Q: The target is the post-transcriptional regulator from Bacillaceae, possibly one domain of it, and the binder is a small designed protein. Structures and outcomes alike are computed, not measured: a structure prediction model's rating of the interface, not a laboratory test, decides whether each change counts as better or worse.
Target sequence: MGHLTLADYLEQLWVKGFKLSDEQVRFIYFGKQYTGANDDLARVAIKTTLRLQYQFDGSFYISLLELLKEHNIGTRQDAIALFKKKGLQ
Starting binder sequence: MDIIFELKIRALLRLIKFLEKIFAEMKKDGELDEDQIEEIEEQLEVAKKIRKILEDGNADDEDLDKFFKDILKIFTVLFSSKAFKKFFK

Backbone model:
Amino acid sequence: MGHLTLADYLEQLWVKGFKLSDEQVRFIYFGKQYTGANDDLARVAIKTTLRLQYQFDGSFYISLLELLKEHNIGTRQDAIALFKKKGLQ
Amino acid sequence: MDIIFELKIRALLRLIKFLEKIFAEMKKDGELDEDQIEEIEEQLEVAKKIRKILEDGNADDEDLDKFFKDILKIFTVLFSSKAFKKFFK
């Protein structure tokens, strides 16, 4: 299990060459608050988005967080399991 | 139609509804200046056209990316509002 903050994860992406714009970063934090997600869930949603869309896709990012909220998912492990069940891996 | 495409459409429709609601509330509460109101009203007219296209089933994958970028313009104006700060953490 990771205890990486969302800010730490975004910094890691930046260092690795995934340079999200300021606007995209603000939208990421909006989506976290909009859905009531914690940092672990936001990180899993961003990672899944990048894996499946090959770029940051804000509508997909939000959709993943909404799925987690609808299923009362609170942990990284449960989020991964739900996405696998839904074919989103 | 795959699950990813459907999830994006649902997210876009929900974001448009949210933006219409929050704009109305912030305008009523005096939390937006005249320039912000004018800009958001113009962009919400675009969002209403997007909603119709999405509801009519007339969008393809390329459209969804463009629609998100259009909707993000509204968020960019809201991101500058003090009342919207709670979404930046």

Q: Trial 1 changes three binder residues: Arg10 to Lys, Arg14 to Lys and Asp33 to Thr. On the first helix, Arg10 forms a salt bridge with target Glu70, and Arg14 with target Glu66 and Glu70. Asp33 sits in a loop, away from the target. Is the binder predicted to attach better than before?

A: No, it is predicted to attach much less well, so the parent sequence stays as it was. Lys10 has no steady contact, and Lys14 only grazes target Tyr34 and Glu66. Lysine keeps the positive charge, but its charged group is smaller than arginine's, which may be why the salt bridges are lost. Thr33 still touches nothing.

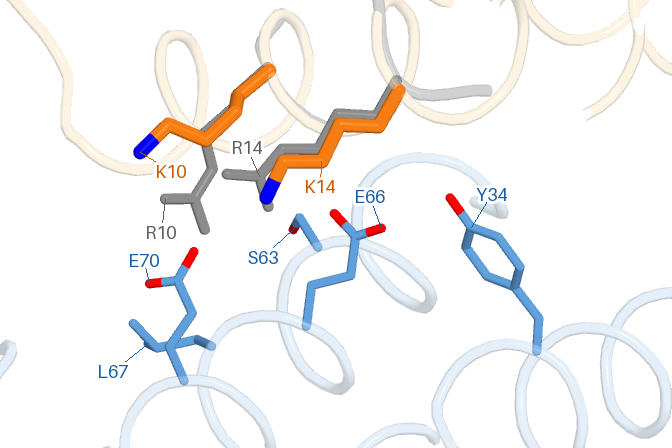
Close-up of Arg10 to Lys and Arg14 to Lys, with the old side chains gray, the new ones orange and target residues Tyr34, Ser63, Glu66, Leu67 and Glu70 blue. In every panel, a dashed line is a polar contact in that particular model; some don't hold up in repeat predictions, and the text doesn't count them.

Q: Trial 2 combines Lys8 to Trp, Leu15 to Phe and Phe79 to Tyr. Lys8 hydrogen-bonds to target Gln53, pairs with the charge of Asp57 and lies against Ser59 and Phe60. Leu15 touches target Phe30 and Tyr34; Phe79, on the third helix, touches Arg26, Phe27 and Phe30. Is this variant a stronger binder?

A: No, it is predicted to be a much weaker binder, and the parent sequence is unchanged. The model settles on no reliable placement, so the new contacts can't be read. One plausible factor is that tryptophan cannot replace lysine's charge beside Asp57, but the trial doesn't separate the three substitutions.

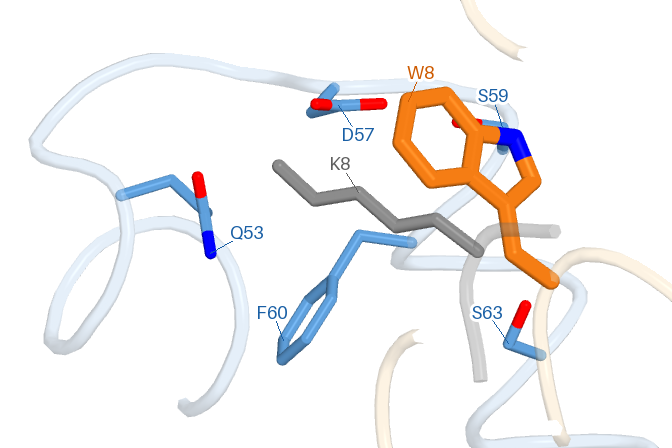
Close-up of Lys8 to Trp, with target residues Gln53, Asp57, Ser59, Phe60 and Ser63.

Q: Trial 3 pairs Leu72 to Ile with Phe88 to Leu. Leu72, on the third helix, rests on target Phe27. Phe88, on the last helix, rests on target Arg26. Is the predicted effect on affinity positive, negative or null?

A: Negative, so neither substitution is kept. Ile72 touches target Glu23 as well as Phe27, and Leu88 moves to Phe30 and Gln33. These contacts look no poorer than the old ones, so they don't explain the result.

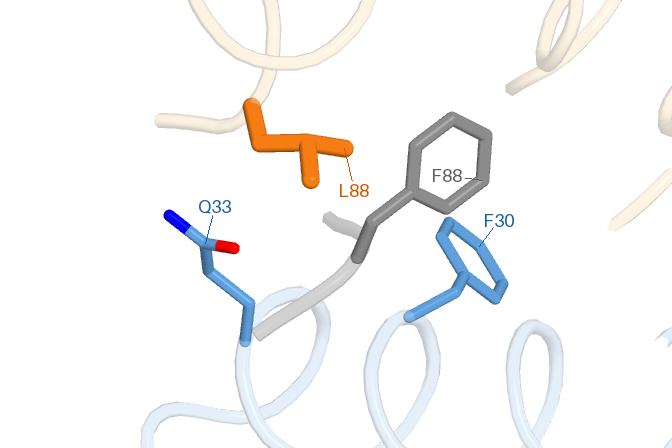
Close-up of Phe88 to Leu, with the old binder laid onto the new pose and target residues Phe30 and Gln33.

Q: Trial 4 makes Arg14 to Gln and Phe68 to Met. Arg14 holds its salt bridges to target Glu66 and Glu70; Phe68, on the third helix, covers target Phe27, Gly58 and Ser59. Does the model expect better attachment?

A: No, it expects the binder to attach less well, and the parent sequence stands. Gln14 only brushes target Tyr34 and Glu66, while Met68 touches the same residues Phe68 did. The likelier cost is the missing charge at position 14, though loss of the aromatic ring at 68 can't be ruled out.

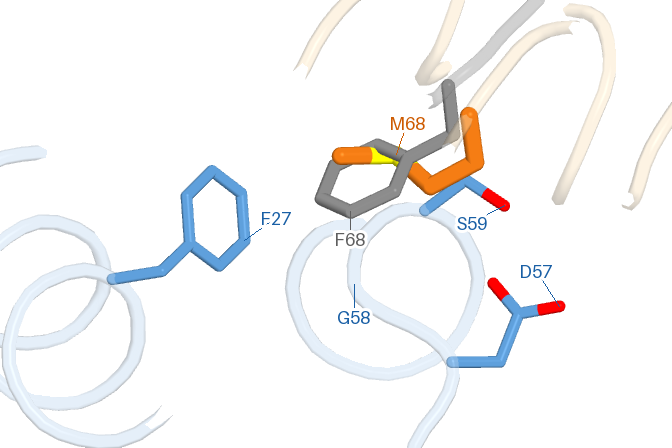
Close-up of Phe68 to Met, with target residues Phe27, Asp57, Gly58 and Ser59.

Q: Trial 5 joins Lys82 to Glu with Phe88 to Met, both on the last helix. Lys82 has no steady contact with the target; Phe88 lies against target Arg26. Is this a stronger binder?

A: Yes, it is predicted to be stronger, and both substitutions join the parent sequence. Met88 now meets target Tyr29 and Phe30, while Glu82 still touches nothing. A flexible, greasy methionine may suit those aromatic neighbours, but neither substitution is tested alone.

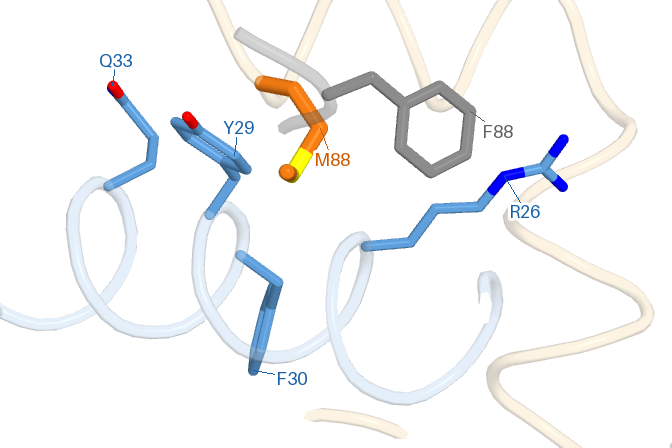
Close-up of Phe88 to Met, with the old binder laid onto the new pose and target residues Arg26, Tyr29, Phe30 and Gln33.

Q: Trial 6 applies Ile4 to Trp, Asp65 to Leu and Lys89 to Asn. Ile4, on the first helix, touches target Phe60 and Leu88. Asp65, on the third, sits near target Asp57, a like charge. Lys89, in the tail, just reaches target Gln33. Is the predicted effect on affinity positive, negative or null?

A: Null, or close to it, so the parent sequence is kept. Trp4 spreads over target Phe60, Leu67, Lys86 and Leu88, and Leu65 rests on Asp57, but Asn89 touches nothing and Lys8 loses its hydrogen bond to Gln53. Gains and losses may roughly cancel.

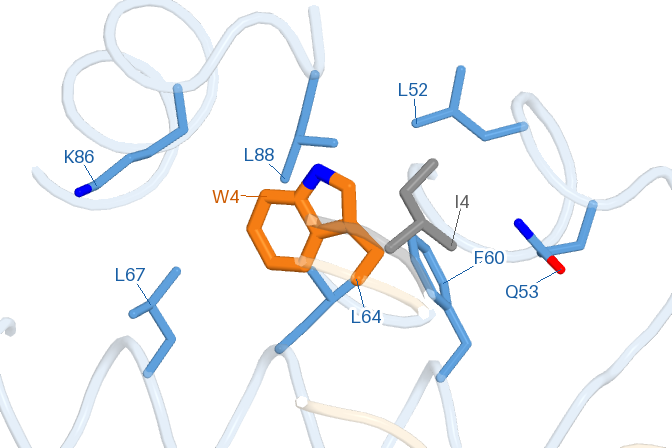
Close-up of Ile4 to Trp, with target residues Leu52, Gln53, Phe60, Leu64, Leu67, Lys86 and Leu88.

Q: Trial 7 brings Leu7 to Ser, Ala11 to Ser and Thr76 to Lys. Leu7 skims target Ser63 and Leu88. Ala11 nestles against target Ser59, Ile62 and Ser63. Thr76, on the third helix, hydrogen-bonds to target Glu23. Does the binder now attach better, by prediction?

A: No, much less well, and the parent sequence is unchanged. Ser11 gains hydrogen bonds to target Ser63 and Glu66 but gives up the packing around Ile62. Ser7 only skims Ser63, and Lys76 makes no steady contact, despite its charge being opposite to Glu23's. Putting polar groups on a greasy stretch of helix probably costs more than the new hydrogen bonds return.

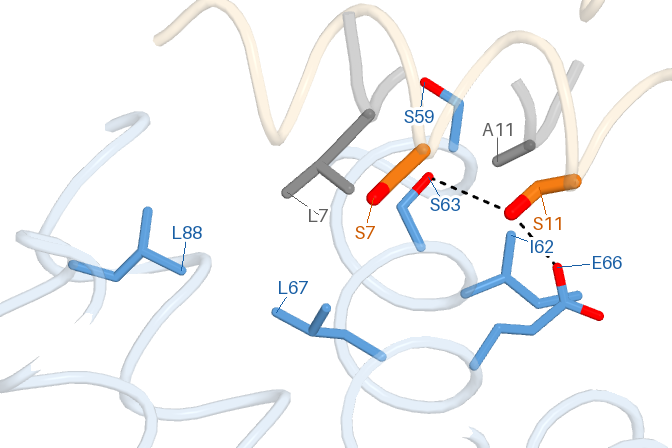
Close-up of Leu7 to Ser and Ala11 to Ser, with target residues Ser59, Ile62, Ser63, Glu66, Leu67 and Leu88.

Q: Trial 8 tries Lys8 to Tyr with Leu12 to His. Lys8 bonds to target Gln53 and Asp57 and touches Phe60; Leu12, one turn along, rests on target Ser59. Is the variant a stronger binder?

A: No, it is predicted to be far weaker, so neither substitution is carried on. Tyr8 keeps a hydrogen bond to target Asp57 and lies on Ser59 and Phe60, but the salt bridge and the link to Gln53 are gone. His12 hardly meets Ser59. An uncharged ring seems a poor exchange for lysine beside an acidic residue.

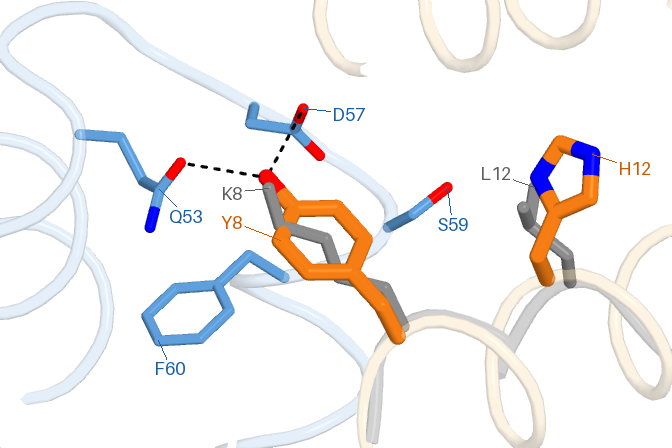
Close-up of Lys8 to Tyr and Leu12 to His, with target residues Gln53, Asp57, Ser59 and Phe60.

Q: Trial 9 sets Leu7 to Val and Phe79 to Trp. Leu7 skims target Ser63 and Leu88, while Phe79 sits among target Arg26, Phe27 and Phe30. Is the predicted effect on affinity positive, negative or null?

A: Strongly negative; the parent sequence stays. Val7 rests on target Ser63, but Trp79 keeps only Arg26 and loses both phenylalanines. The larger ring system may not fit the space Phe79 fills.

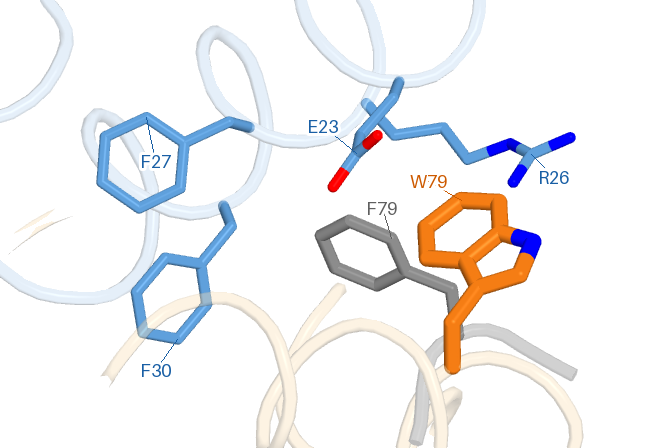
Close-up of Phe79 to Trp, with target residues Glu23, Arg26, Phe27 and Phe30.

Q: Trial 10 makes Lys8 to Arg and Thr76 to Glu. Lys8 is bound to target Gln53 and Asp57, and Thr76 hydrogen-bonds to target Glu23. Would the binder be expected to attach better?

A: No, it is expected to attach less well, and both substitutions are dropped. Arg8 keeps the salt bridge to target Asp57 but trades Gln53 for a hydrogen bond to Ser59. Glu76 pairs with target Arg26 yet sits close to Glu23, and that like charge is a plausible penalty.

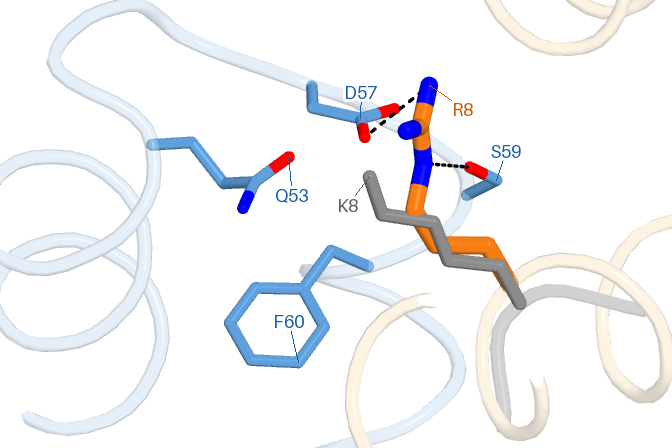
Close-up of Lys8 to Arg, with target residues Gln53, Asp57, Ser59 and Phe60.

Q: Trial 11 unites Arg10 to Lys with Phe68 to Ala. Arg10 forms its salt bridge with target Glu70; Phe68 covers target Phe27, Gly58 and Ser59. Is this a stronger binder?

A: No, it is predicted to be much weaker, and the parent sequence stands. Lys10 only grazes target Glu70, and Ala68 grazes Asp57 and Ser59, leaving Phe27 uncovered. Alanine is probably too small to fill the place of a phenyl ring, though the weakened charge pair may contribute too.

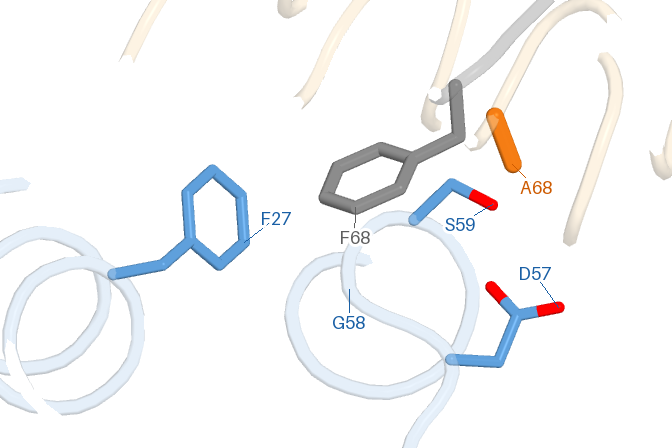
Close-up of Phe68 to Ala, with target residues Phe27, Asp57, Gly58 and Ser59.

Q: Trial 12 takes in Asp33 to Thr, Leu72 to Met and Lys89 to Ser. Asp33 lies in a loop clear of the target, Leu72 rests on target Phe27, and Lys89 skims target Gln33. Is the predicted effect on affinity positive, negative or null?

A: Positive, so all three substitutions enter the parent sequence. Met72 reaches target Glu23 as well as Phe27, Ser89 still skims Gln33, and Thr33 touches nothing. Methionine's longer, flexible chain may help, but the trial doesn't show which substitution matters.

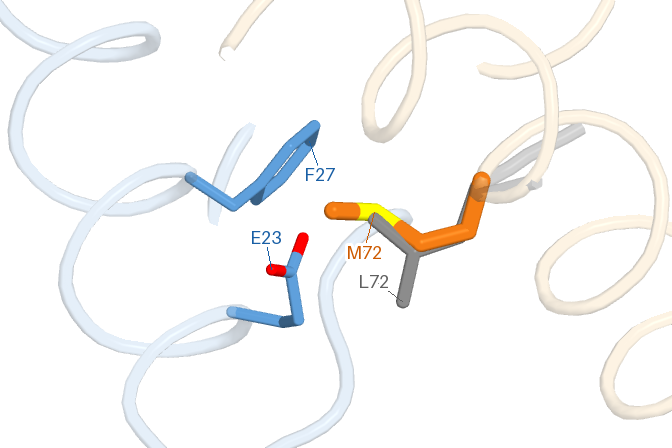
Close-up of Leu72 to Met, with target residues Glu23 and Phe27.

Q: Trial 13 alters Ile3 to Trp, Leu15 to Ile and Met72 to Val. Ile3 skims target Lys86 and Leu88; Leu15 packs among target Phe30, Tyr34 and Ile62; Met72 touches target Glu23 and Phe27. Does the binder attach better in the prediction?

A: No, much less well, and the parent sequence is kept. Trp3 gains target Leu67 and firmer contact with Lys86 and Leu88, and Ile15 keeps Leu15's neighbours. Val72, however, loses Phe27, perhaps because it is shorter than methionine. That alone may not account for so large a drop.

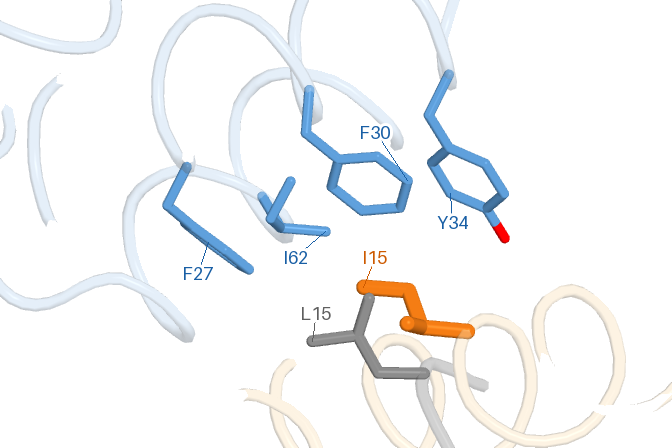
Close-up of Leu15 to Ile, with target residues Phe27, Phe30, Tyr34 and Ile62.

Q: Trial 14 introduces Asp65 to Glu, Thr76 to Trp and Phe79 to Met, all on the third helix. Asp65 sits near target Asp57, Thr76 hydrogen-bonds to target Glu23, and Phe79 touches target Arg26, Phe27 and Phe30. Is the variant a stronger binder?

A: No, it is predicted to be weaker, and none of the three is kept. Trp76 lies on target Glu23 and Arg26, and Glu65 just touches Gln55, but Met79 only grazes Arg26. Losing the aromatic contact with Phe27 and Phe30 is a likely cost.

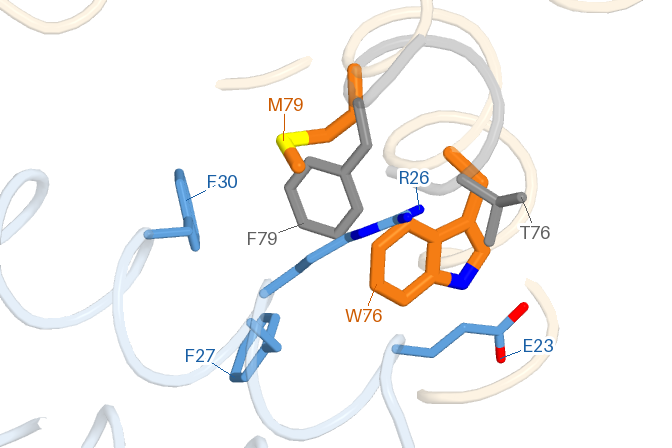
Close-up of Thr76 to Trp and Phe79 to Met, with target residues Glu23, Arg26, Phe27 and Phe30.

Q: Trial 15 puts in Ile4 to Thr and Phe79 to Asp. Ile4 touches target Phe60 and Leu88; Phe79 touches target Arg26, Phe27 and Phe30. Is the predicted effect on affinity positive, negative or null?

A: Negative, and the parent sequence remains. Asp79 forms a salt bridge with target Arg26 but abandons both phenylalanines, and Thr4 keeps Phe60 but not Leu88. One charge pair probably doesn't repay the lost greasy contact.

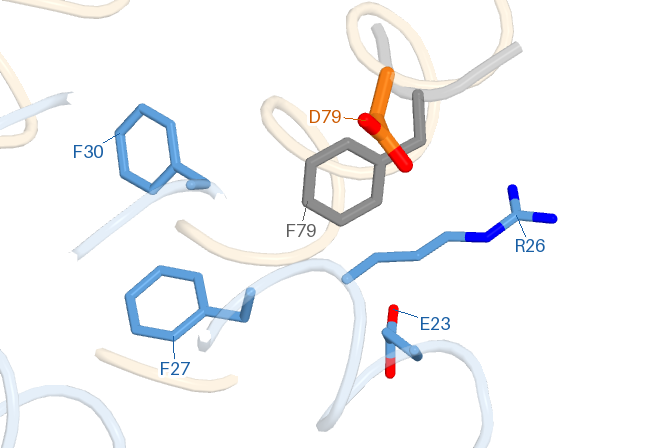
Close-up of Phe79 to Asp, with target residues Glu23, Arg26, Phe27 and Phe30.

Q: Trial 16 switches Leu12 to Val and Leu15 to Thr on the first helix. Leu12 rests on target Ser59, and Leu15 on target Phe30, Tyr34 and Ile62. Does the model foresee better attachment?

A: No, it foresees much poorer attachment, so the parent sequence is unchanged. It finds no dependable arrangement of the two proteins, which leaves no new contacts to interpret. Threonine is smaller and more polar than leucine, a likely handicap among those greasy target residues.

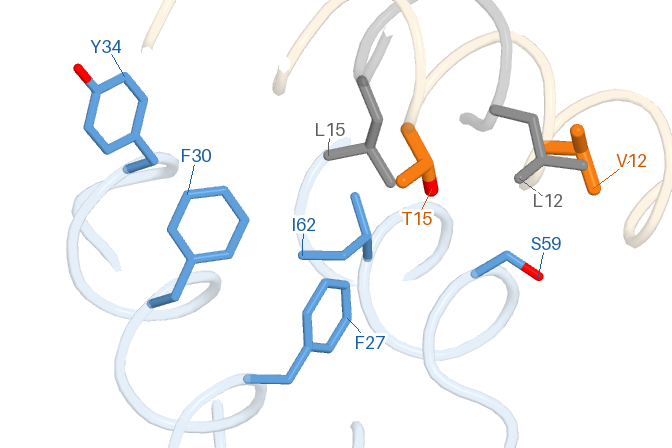
Close-up of Leu12 to Val and Leu15 to Thr, with target residues Phe27, Phe30, Tyr34, Ser59 and Ile62.

Q: Trial 17 matches Arg14 to Asn with Asp65 to Tyr. Arg14 forms salt bridges with target Glu66 and Glu70, and Asp65 sits near target Asp57. Is this a stronger binder?

A: No, it is predicted to bind about as well, and the parent sequence is retained. Asn14 keeps a hydrogen bond to target Glu66 but loses Glu70, while Tyr65 lies on Gln55 and Asp57. Removing the like charge at 65 may offset the loss at 14.

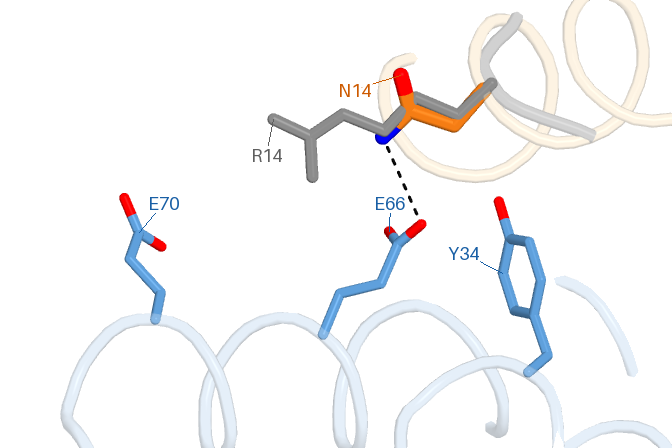
Close-up of Arg14 to Asn, with target residues Tyr34, Glu66 and Glu70.

Q: Trial 18 mixes Lys8 to Gly, Phe68 to Asn and Phe84 to Tyr. Lys8 bonds to target Gln53 and Asp57 and touches Ser59 and Phe60. Phe68 covers target Phe27, Gly58 and Ser59. Phe84, on the last helix, rests on target Phe30. Is the predicted effect on affinity positive, negative or null?

A: Strongly negative, so none is adopted. Gly8 merely brushes target Ser63, Asn68 holds Ser59 by a hydrogen bond but leaves Phe27, and Tyr84 shifts to Arg26. Glycine has no side chain to replace lysine's bonds, which probably accounts for part of the drop.

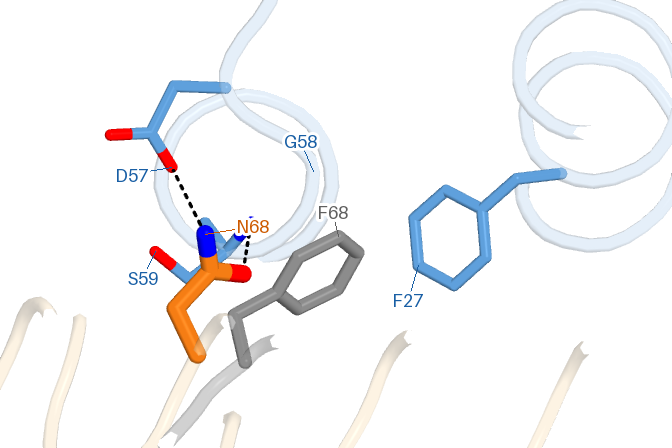
Close-up of Phe68 to Asn, with target residues Phe27, Asp57, Gly58 and Ser59.

Q: Which sequence is the overall best?

A: The parent sequence set in trial 12, predicted to bind better than the start. It carries Asp33 to Thr, Leu72 to Met, Lys82 to Glu, Phe88 to Met and Lys89 to Ser.
Final binder sequence: MDIIFELKIRALLRLIKFLEKIFAEMKKDGELTEDQIEEIEEQLEVAKKIRKILEDGNADDEDLDKFFKDIMKIFTVLFSSEAFKKFMS

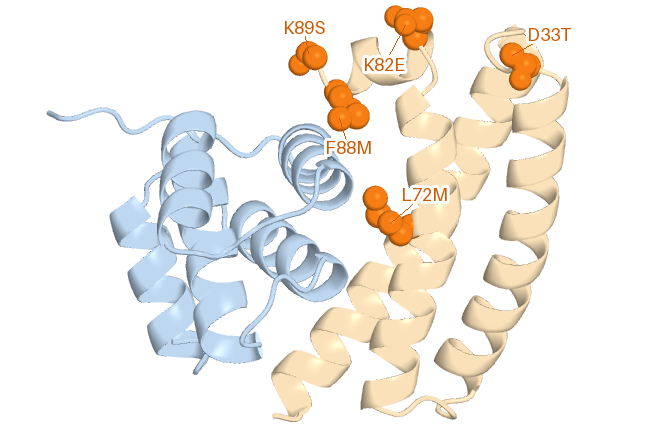
The whole final complex, with the target pale blue, the binder pale orange and the side chains that differ from the start shown as orange spheres.

Q: What does this target want from a binder?

A: The predictions favor a greasy core with charged residues around it. Around target Phe27 and Phe30, they favor phenylalanine at binder positions 68 and 79 and leucine at 15; every replacement tried there falls in a losing combination, including some that keep the old contacts. Methionine at 72 and 88 appears in the improved designs, though always with other substitutions.

Near target Asp57 and Gln53, lysine at 8 is favored: tryptophan, tyrosine, arginine and glycine all come with losses. Facing target Glu70, arginine at 10 looks better than lysine. Arginine at 14 is less clear-cut, since asparagine holds level when paired with Tyr65. Small alanine at 11, leucine at 12 and threonine at 76 also look worth keeping, on thinner evidence. Positions 4 and 65 seem more forgiving, as Trp4 and Leu65 together cost nothing clear.

What to avoid is polar or undersized side chains in the greasy core, a negative charge beside target Glu23, and trading a well-placed contact for a new hydrogen bond or salt bridge elsewhere. Most substitutions were tried in company, so these are leanings rather than proofs.